Substitutions in a nanobody designed against ClpB

The target was the ATP-dependent Clp protease ATP-binding subunit ClpB from Eubacteriales, possibly a single domain of it.

Target sequence: MVLFKSRYEKELDALMTKIDMNMSNNYKDNAQADFQELESRFTEMKEQGRLKEKTCLYYENRVSDYREKLKGYTHKDQKPYWT

Starting nanobody, numbered sequentially rather than by an antibody scheme: QVQLVESGGGLVQAGGSLRLSCAVSGRTDSTALVGWFRQAPGKEREFVATIVWYDDQTLYADSVKGRFTISRDTAKNMVFLQMNSLKIEDTALYYCAVIVTPGFLDFRQPKDYSYWGQGTQVTVSS

This is the structural model for those sequences.
Amino acid sequence: MVLFKSRYEKELDALMTKIDMNMSNNYKDNAQADFQELESRFTEMKEQGRLKEKTCLYYENRVSDYREKLKGYTHKDQKPYWT
Amino acid sequence: QVQLVESGGGLVQAGGSLRLSCAVSGRTDSTALVGWFRQAPGKEREFVATIVWYDDQTLYADSVKGRFTISRDTAKNMVFLQMNSLKIEDTALYYCAVIVTPGFLDFRQPKDYSYWGQGTQVTVSS
Repeated sequence: MVLFKSRYEKELDALMTKIDMNMSNNYKDNAQADFQELESRFTEMKEQGRLKEKTCLYYENRVSDYREKLKGYTHKDQKPYWT
Repeated sequence: QVQLVESGGGLVQAGGSLRLSCAVSGRTDSTALVGWFRQAPGKEREFVATIVWYDDQTLYADSVKGRFTISRDTAKNMVFLQMNSLKIEDTALYYCAVIVTPGFLDFRQPKDYSYWGQGTQVTVSS
């Protein structure tokens, strides 16, 4: 079965890859900045009706996962993200 | 299904260089990252380096930074690991591995990679 991701889904996936890369490198400020961009772009796409309902749910769950994880990823926490 | 075949391993003197290759085949349009891991006898599999398939973003283990360079050639469906200034401690079976769907993953963790090659042996002698 061949299912094409829309350019909008590809953009969101690329932002998630950037967040994951920065978190894997323990680049806290960059990960936070990329997450803010992910939230902003996802919100815009939802408001413009660019994403189907199931796709919106998928990315809402990913954004929620990132938001929760990044709440503890601050300058006061000297541990690497994935530890 | 994605298939990975490593090559370029061998015996090399300490301080020398080797270039490993990973041929990626199958559904390469679903490939998100390709990375290298290694396993020495009696040790657990260790992250070496990984590269994002769609651009040049890279991640290296601290033990190889400045000595190893990961690169990719998407036209040839190849990923390379240039290993310079080799040390005896670099002796290991080197594996190529793929992440297909990224998203909330730790790129250093072997468990987050879905497809693996059979490995190529690198042996560094004094």

Every structure described here, and every gain or loss, is a computational estimate rather than a measurement.

1. The variant combining L59M in CDR2 with F104Y in CDR3 ranked far lower than the starting design, which remained the baseline. Binder L59 had rested against target M21 and S24, while binder F104 had lain against target D65, Y66 and K69, its backbone hydrogen-bonded to D20 and Y66. No reliable complex was obtained, so neither substitution could be singled out.

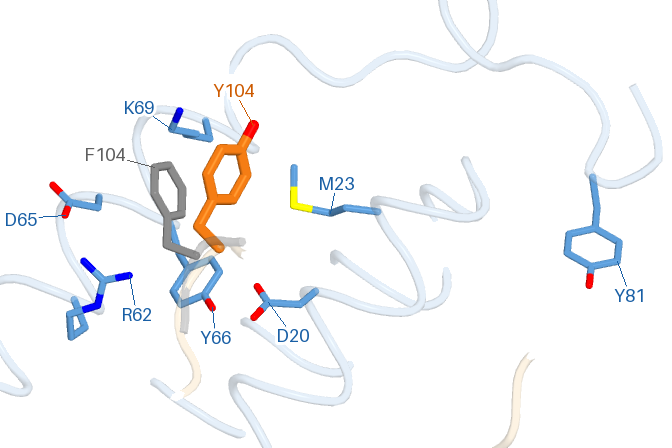
F104Y near target D20, D65, Y66 and K69, with the old side chain in gray, the new one in orange and target residues in blue. The close-ups each come from a single predicted structure, whose polar contacts are dashed; the discussion ignores those that don't recur across predictions.

2. L105F with R108S, both in CDR3, was predicted to be damaging. Binder L105 had offered a backbone hydrogen bond to target D20, whereas F105 met T17, D20 and M21 and bonded through its backbone to S24. Serine at 108 lost the arginine's hydrogen bond to the target S24 backbone. The pose shifted, and binder F107 left target T17 and D20, suggesting that the new ring partly displaced an existing one.

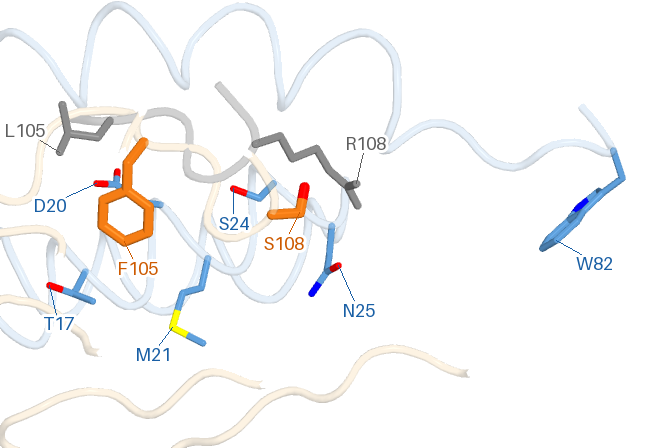
L105F and R108S with target T17, D20, M21 and S24.

3. Predicted affinity was much lower with F104R and L105I. The variant could not be placed on the target with confidence. Both original CDR3 residues had made backbone hydrogen bonds to target D20, and replacing the ring at 104 with a positive charge may have been unfavorable beside target K69.

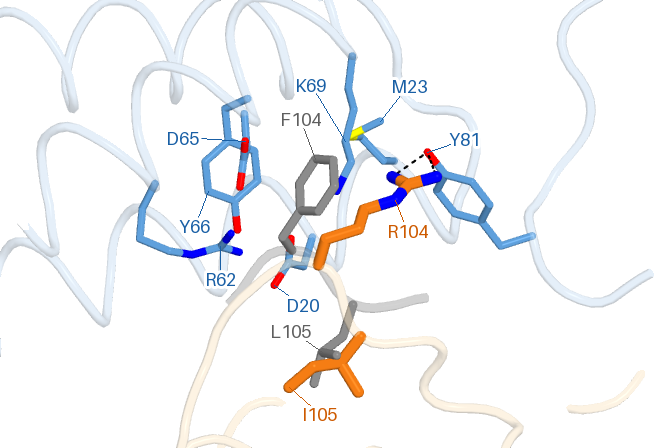
F104R and L105I with target D20, R62, D65, Y66 and K69.

4. The CDR2 pair V52F and L59I was expected to hurt considerably. Binder V52 had touched target T17, and the phenylalanine spread across A14, T17, K18 and M21, while binder I59 kept M21 but lost S24. Binder D55 gained a salt bridge to target K18, but binder L105 lost its bond to target D20 and F107 its contact with T17. Extra bulk in CDR2 may have unsettled CDR3.

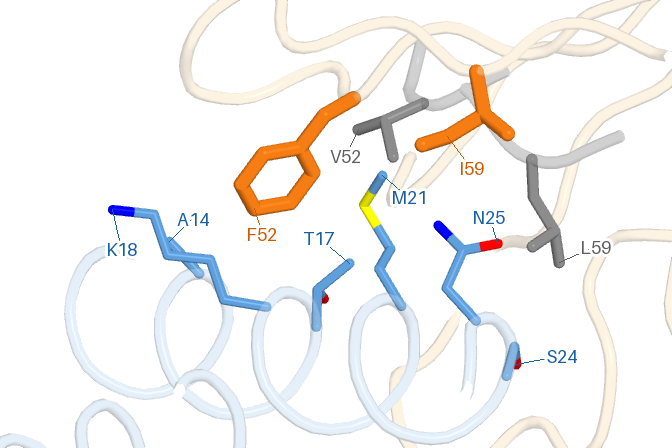
V52F and L59I with target A14, T17, K18, M21 and S24.

5. A variant carrying L105F, F107I and R108W in CDR3 ranked higher and became the baseline. Binder F105 took over the contacts with target T17 and D20 formerly made by F107, and the smaller I107 settled against M21 and S24. Binder W108 preserved the hydrogen bond to the target S24 backbone and also leaned on that residue. Binder A32 and L33 reached target T17, although F104 lost its bond to Y66. Since L105F had also appeared in variant 2, its value probably depended on room at 107, a large residue at 108, or both.

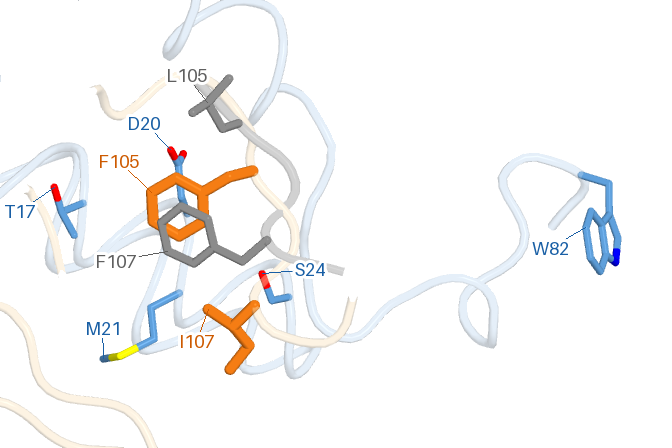
F107I and L105F with target T17, D20, M21 and S24.

6. A32V, Q57L and P102L, one in each CDR, were together predicted to be highly damaging. Binder V32 still touched target T17, but L57 kept only M21 of the glutamine's partners, losing K18. Binder L102 retained target D13 and M16 while giving up the proline's contact with T17 and backbone bond to R62. Binder L33 also left target T17. Proline's rigidity may have helped shape CDR3, though it was not tested alone.

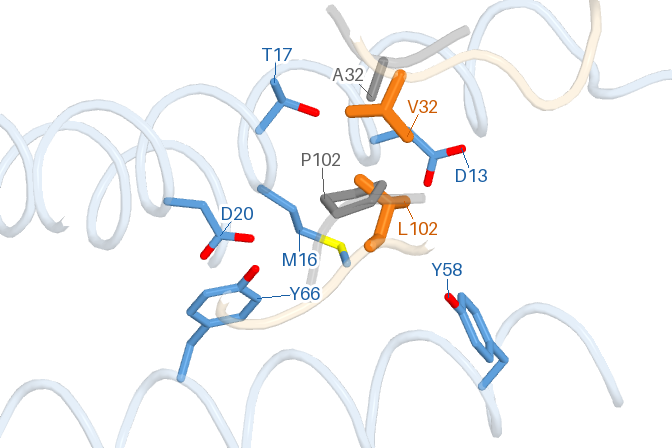
P102L and A32V with target D13, M16 and T17.

7. With Y54H in CDR2 and D106A in CDR3, the design ranked far lower. Binder Y54 had lain against target K10, where a ring can cover the aliphatic part of the lysine, and D106 had only grazed target S24. The variant had no dependable pose, and these modest contacts did little to explain the size of the loss.

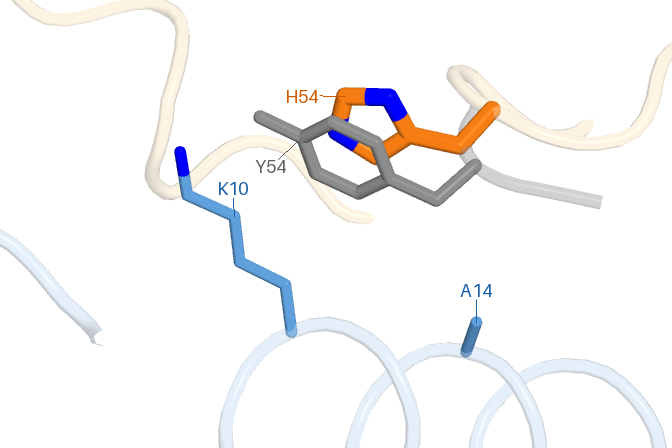
Y54H with target K10 and A14.

8. L33M in CDR1 together with I107R in CDR3 lowered predicted affinity sharply. No convincing binding mode emerged. Binder L33 had touched target T17, and I107 had sat against target M21 and S24. A long, charged arginine was plausibly a poor match for the methionine, although L33M may have contributed.

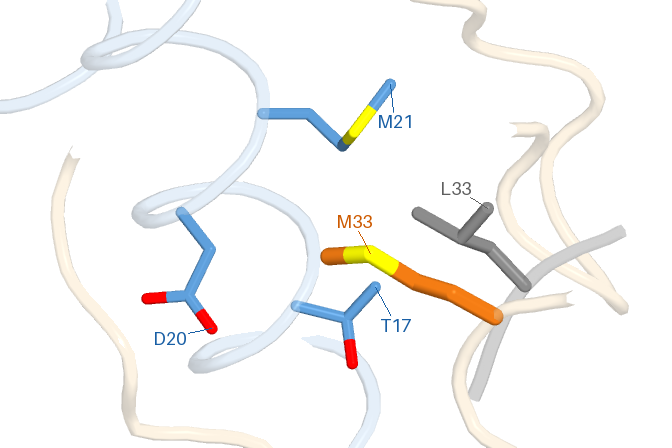
L33M with target T17, D20 and M21.

9. The CDR3 substitutions T101S and G103N were predicted to be advantageous and were carried into the baseline. Neither threonine nor serine at 101 made a lasting target contact, and binder N103 kept the glycine's backbone bond to target D20. Binder F105 gained a backbone bond to target D20, while P102 lost D13. As the new side chains added no contacts, the benefit may have come from loop conformation.

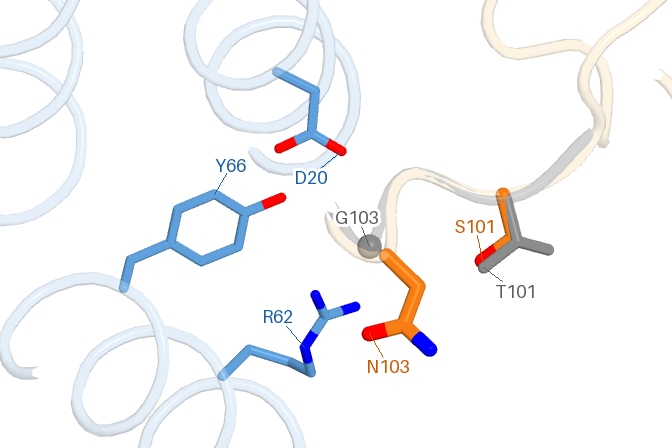
G103N and T101S with target D20, R62 and Y66.

10. Reverting N103G while introducing F104L gave a much lower ranking. Both backbone bonds to target D20 survived, but binder L104 touched only target Y66 and K69, losing D65. Binder A32 also lost target T17, and D55 its close contact with K18. Leucine may have filled the site less well than a flat ring, but the reversion could share responsibility.

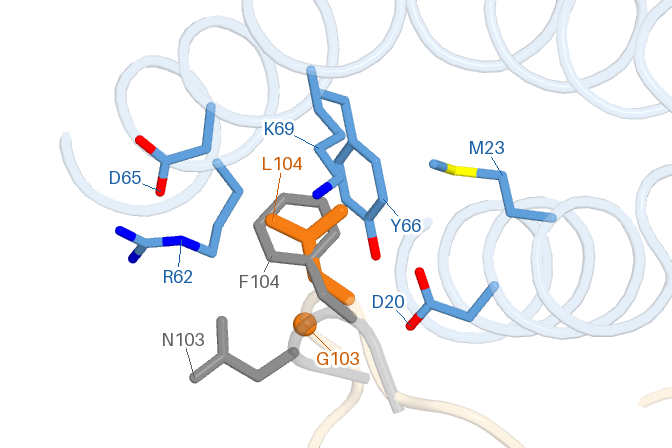
F104L and N103G with target D20, D65, Y66 and K69.

11. D29L in CDR1, with F105H and W108G in CDR3, was expected to hurt substantially. Binder L29 met target V2 and F4, in a region the aspartate had only brushed. Binder H105 kept the backbone bonds to target D20 and S24 but lost the phenylalanine's side-chain contacts with T17 and D20, and G108 had no persistent partner. Removing these two large hydrophobic rings apparently outweighed the new contacts.

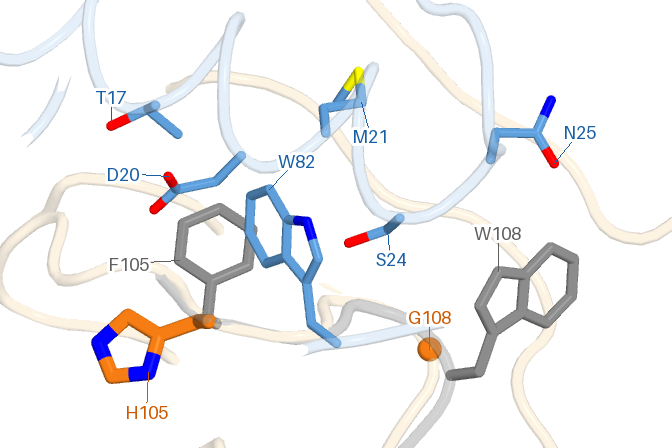
F105H and W108G with target T17, D20, M21 and S24.

12. The combination of Y54D, D55Y and F105W ranked far below the baseline. Its position on the target was uncertain. The CDR2 substitutions removed the ring beside target K10 and the acid paired with target K18, while tryptophan may have been too large for the phenylalanine's place against target T17 and D20. Any of these could have mattered.

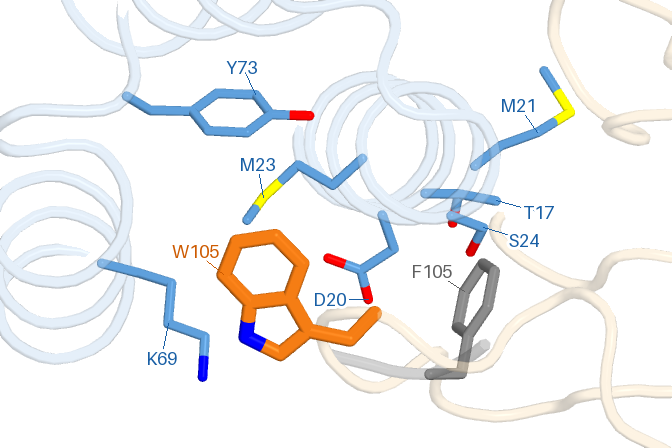
F105W, overlaid on the baseline pose, with target T17, D20, M21 and S24.

13. Predicted affinity was lower for T50I in CDR2 with D106E in CDR3. Binder I50 made a fuller contact with target M21 than threonine had, and E106, like the aspartate, scarcely reached target S24. The contacts did not account for the decline.

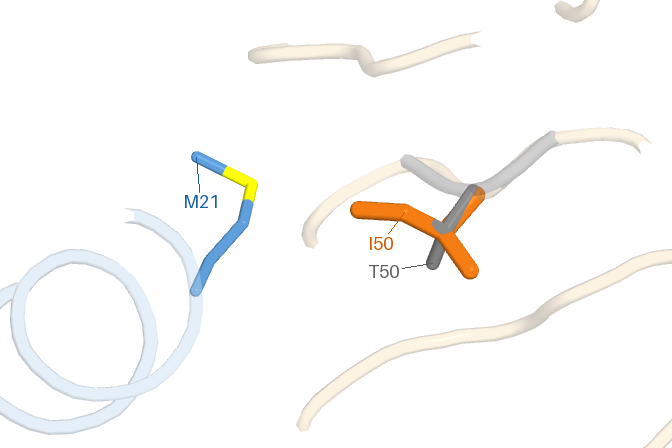
T50I with target M21.

14. D55K in CDR2 and I107M in CDR3 were jointly predicted to be very damaging. Binder D55 had formed a salt bridge with target K18, whereas the lysine touched A14 instead, as might be expected when like charges repel. Binder M107 retained target M21 and the backbone bond to S24, but no longer fitted against the S24 side chain. Both losses offered plausible explanations.

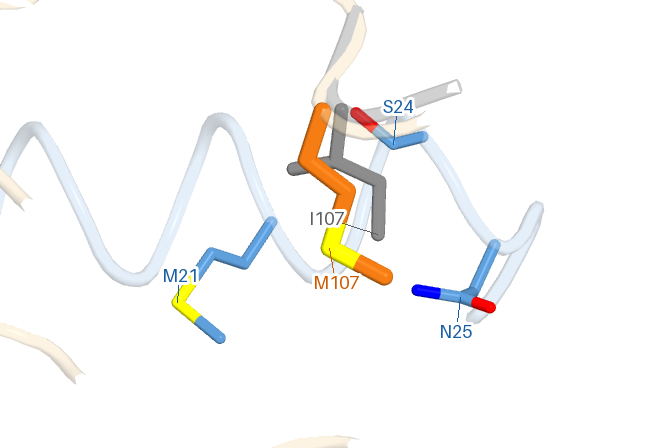
I107M with target M21, S24 and N25.

15. D29N in CDR1 with L59S in CDR2 was expected to help, and both entered the baseline. Where the aspartate had skimmed the target's N-terminal region, binder N29 hydrogen-bonded to the backbone of target L3 and, through its own backbone, to K5. Unlike aspartate, asparagine can donate a hydrogen bond from its side chain. Binder S59 stayed against target M21 and replaced the leucine's contact with N25 by a hydrogen bond. Binder W108 switched its bond from target S24 to N25. Better polar pairing at either site could explain the gain.

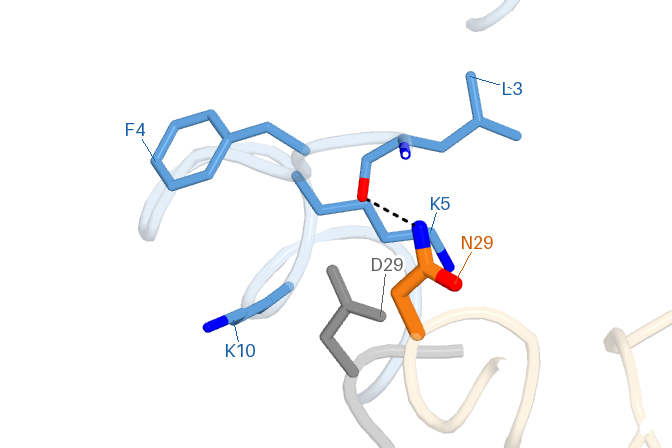
D29N with target L3, F4, K5 and K10.

16. The variant with A32G, F104L and F105Y ranked much lower. Binder G32 almost lost target T17, and Y105 kept its backbone bonds but not the phenylalanine's fit against target T17 and D20. Binder P102 also lost its bond to target R62. Here binder L104 retained target D65, Y66 and K69 and added a backbone bond to Y66, so the contacts pointed more toward weakened cover of T17 than toward position 104.

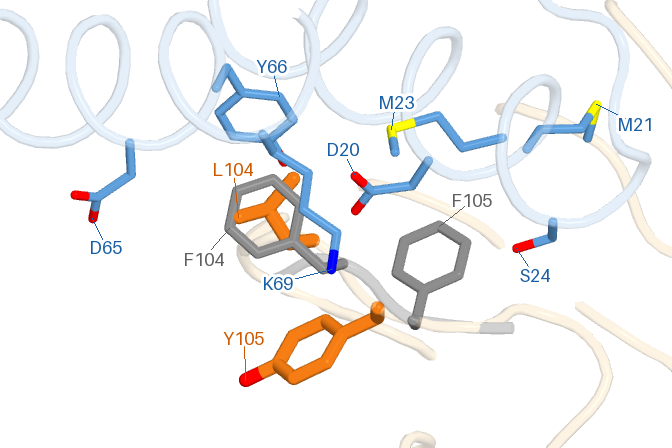
F104L and F105Y with target D20, S24, D65, Y66 and K69.

17. T50D and S59T, both in CDR2, brought a large fall in predicted affinity. No trustworthy complex was found. Binder T50 had lain at the edge of target M21, where a charge might be costly to bury, and the extra methyl group at 59 might have disturbed the serine's hydrogen bond to target N25.

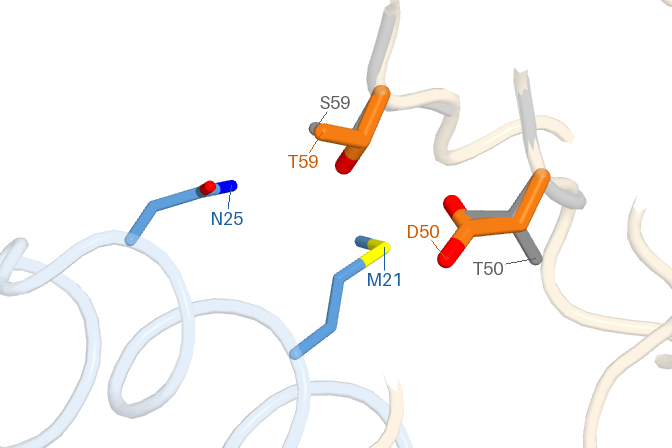
S59T and T50D, overlaid on the baseline pose, with target M21 and N25.

The best design was variant 15, which carried D29N, L59S, T101S, G103N, L105F, F107I and R108W. It ranked far higher than the starting nanobody, and its interface was predicted with confidence.

Final sequence: QVQLVESGGGLVQAGGSLRLSCAVSGRTNSTALVGWFRQAPGKEREFVATIVWYDDQTSYADSVKGRFTISRDTAKNMVFLQMNSLKIEDTALYYCAVIVSPNFFDIWQPKDYSYWGQGTQVTVSS

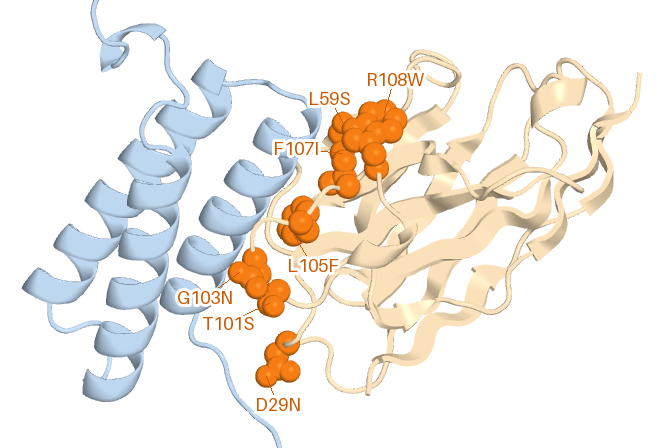
The final complex, with the target in pale blue, the binder in pale orange and side chains differing from the start as orange spheres.

The predictions favored a binder centered on the target's helical stretch from T17 to N25, with the backbone of binder residues 103 to 105 hydrogen-bonded to target D20, and that of 105 and 107 to S24. The preferred CDR3 side chains were proline at 102 against target M16 and T17, phenylalanine at 104 against D65, Y66 and K69, phenylalanine at 105 against T17 and D20, isoleucine at 107 against M21, and tryptophan at 108 beside S24 and N25. Serine at 101 and asparagine at 103 were favored as a pair.

Around this core, the predictions favored compact nonpolar residues at binder 32, 33 and 52 against target T17, tyrosine at 54 beside K10, an acid at 55 opposite K18, and glutamine at 57 across K18 and M21. Small hydrogen-bonding side chains suited the edges, with asparagine at binder 29 meeting the target L3 backbone and serine at 59 meeting N25.

The predictions disfavored variants that replaced F104 or F105, removed the acid at 55, shrank residue 108, enlarged residue 52, or put a charge at 50 or 107 beside target M21. Added hydrophobic contact did not in itself ensure a higher ranking. Because every variant combined substitutions, these preferences remained inferences about individual positions.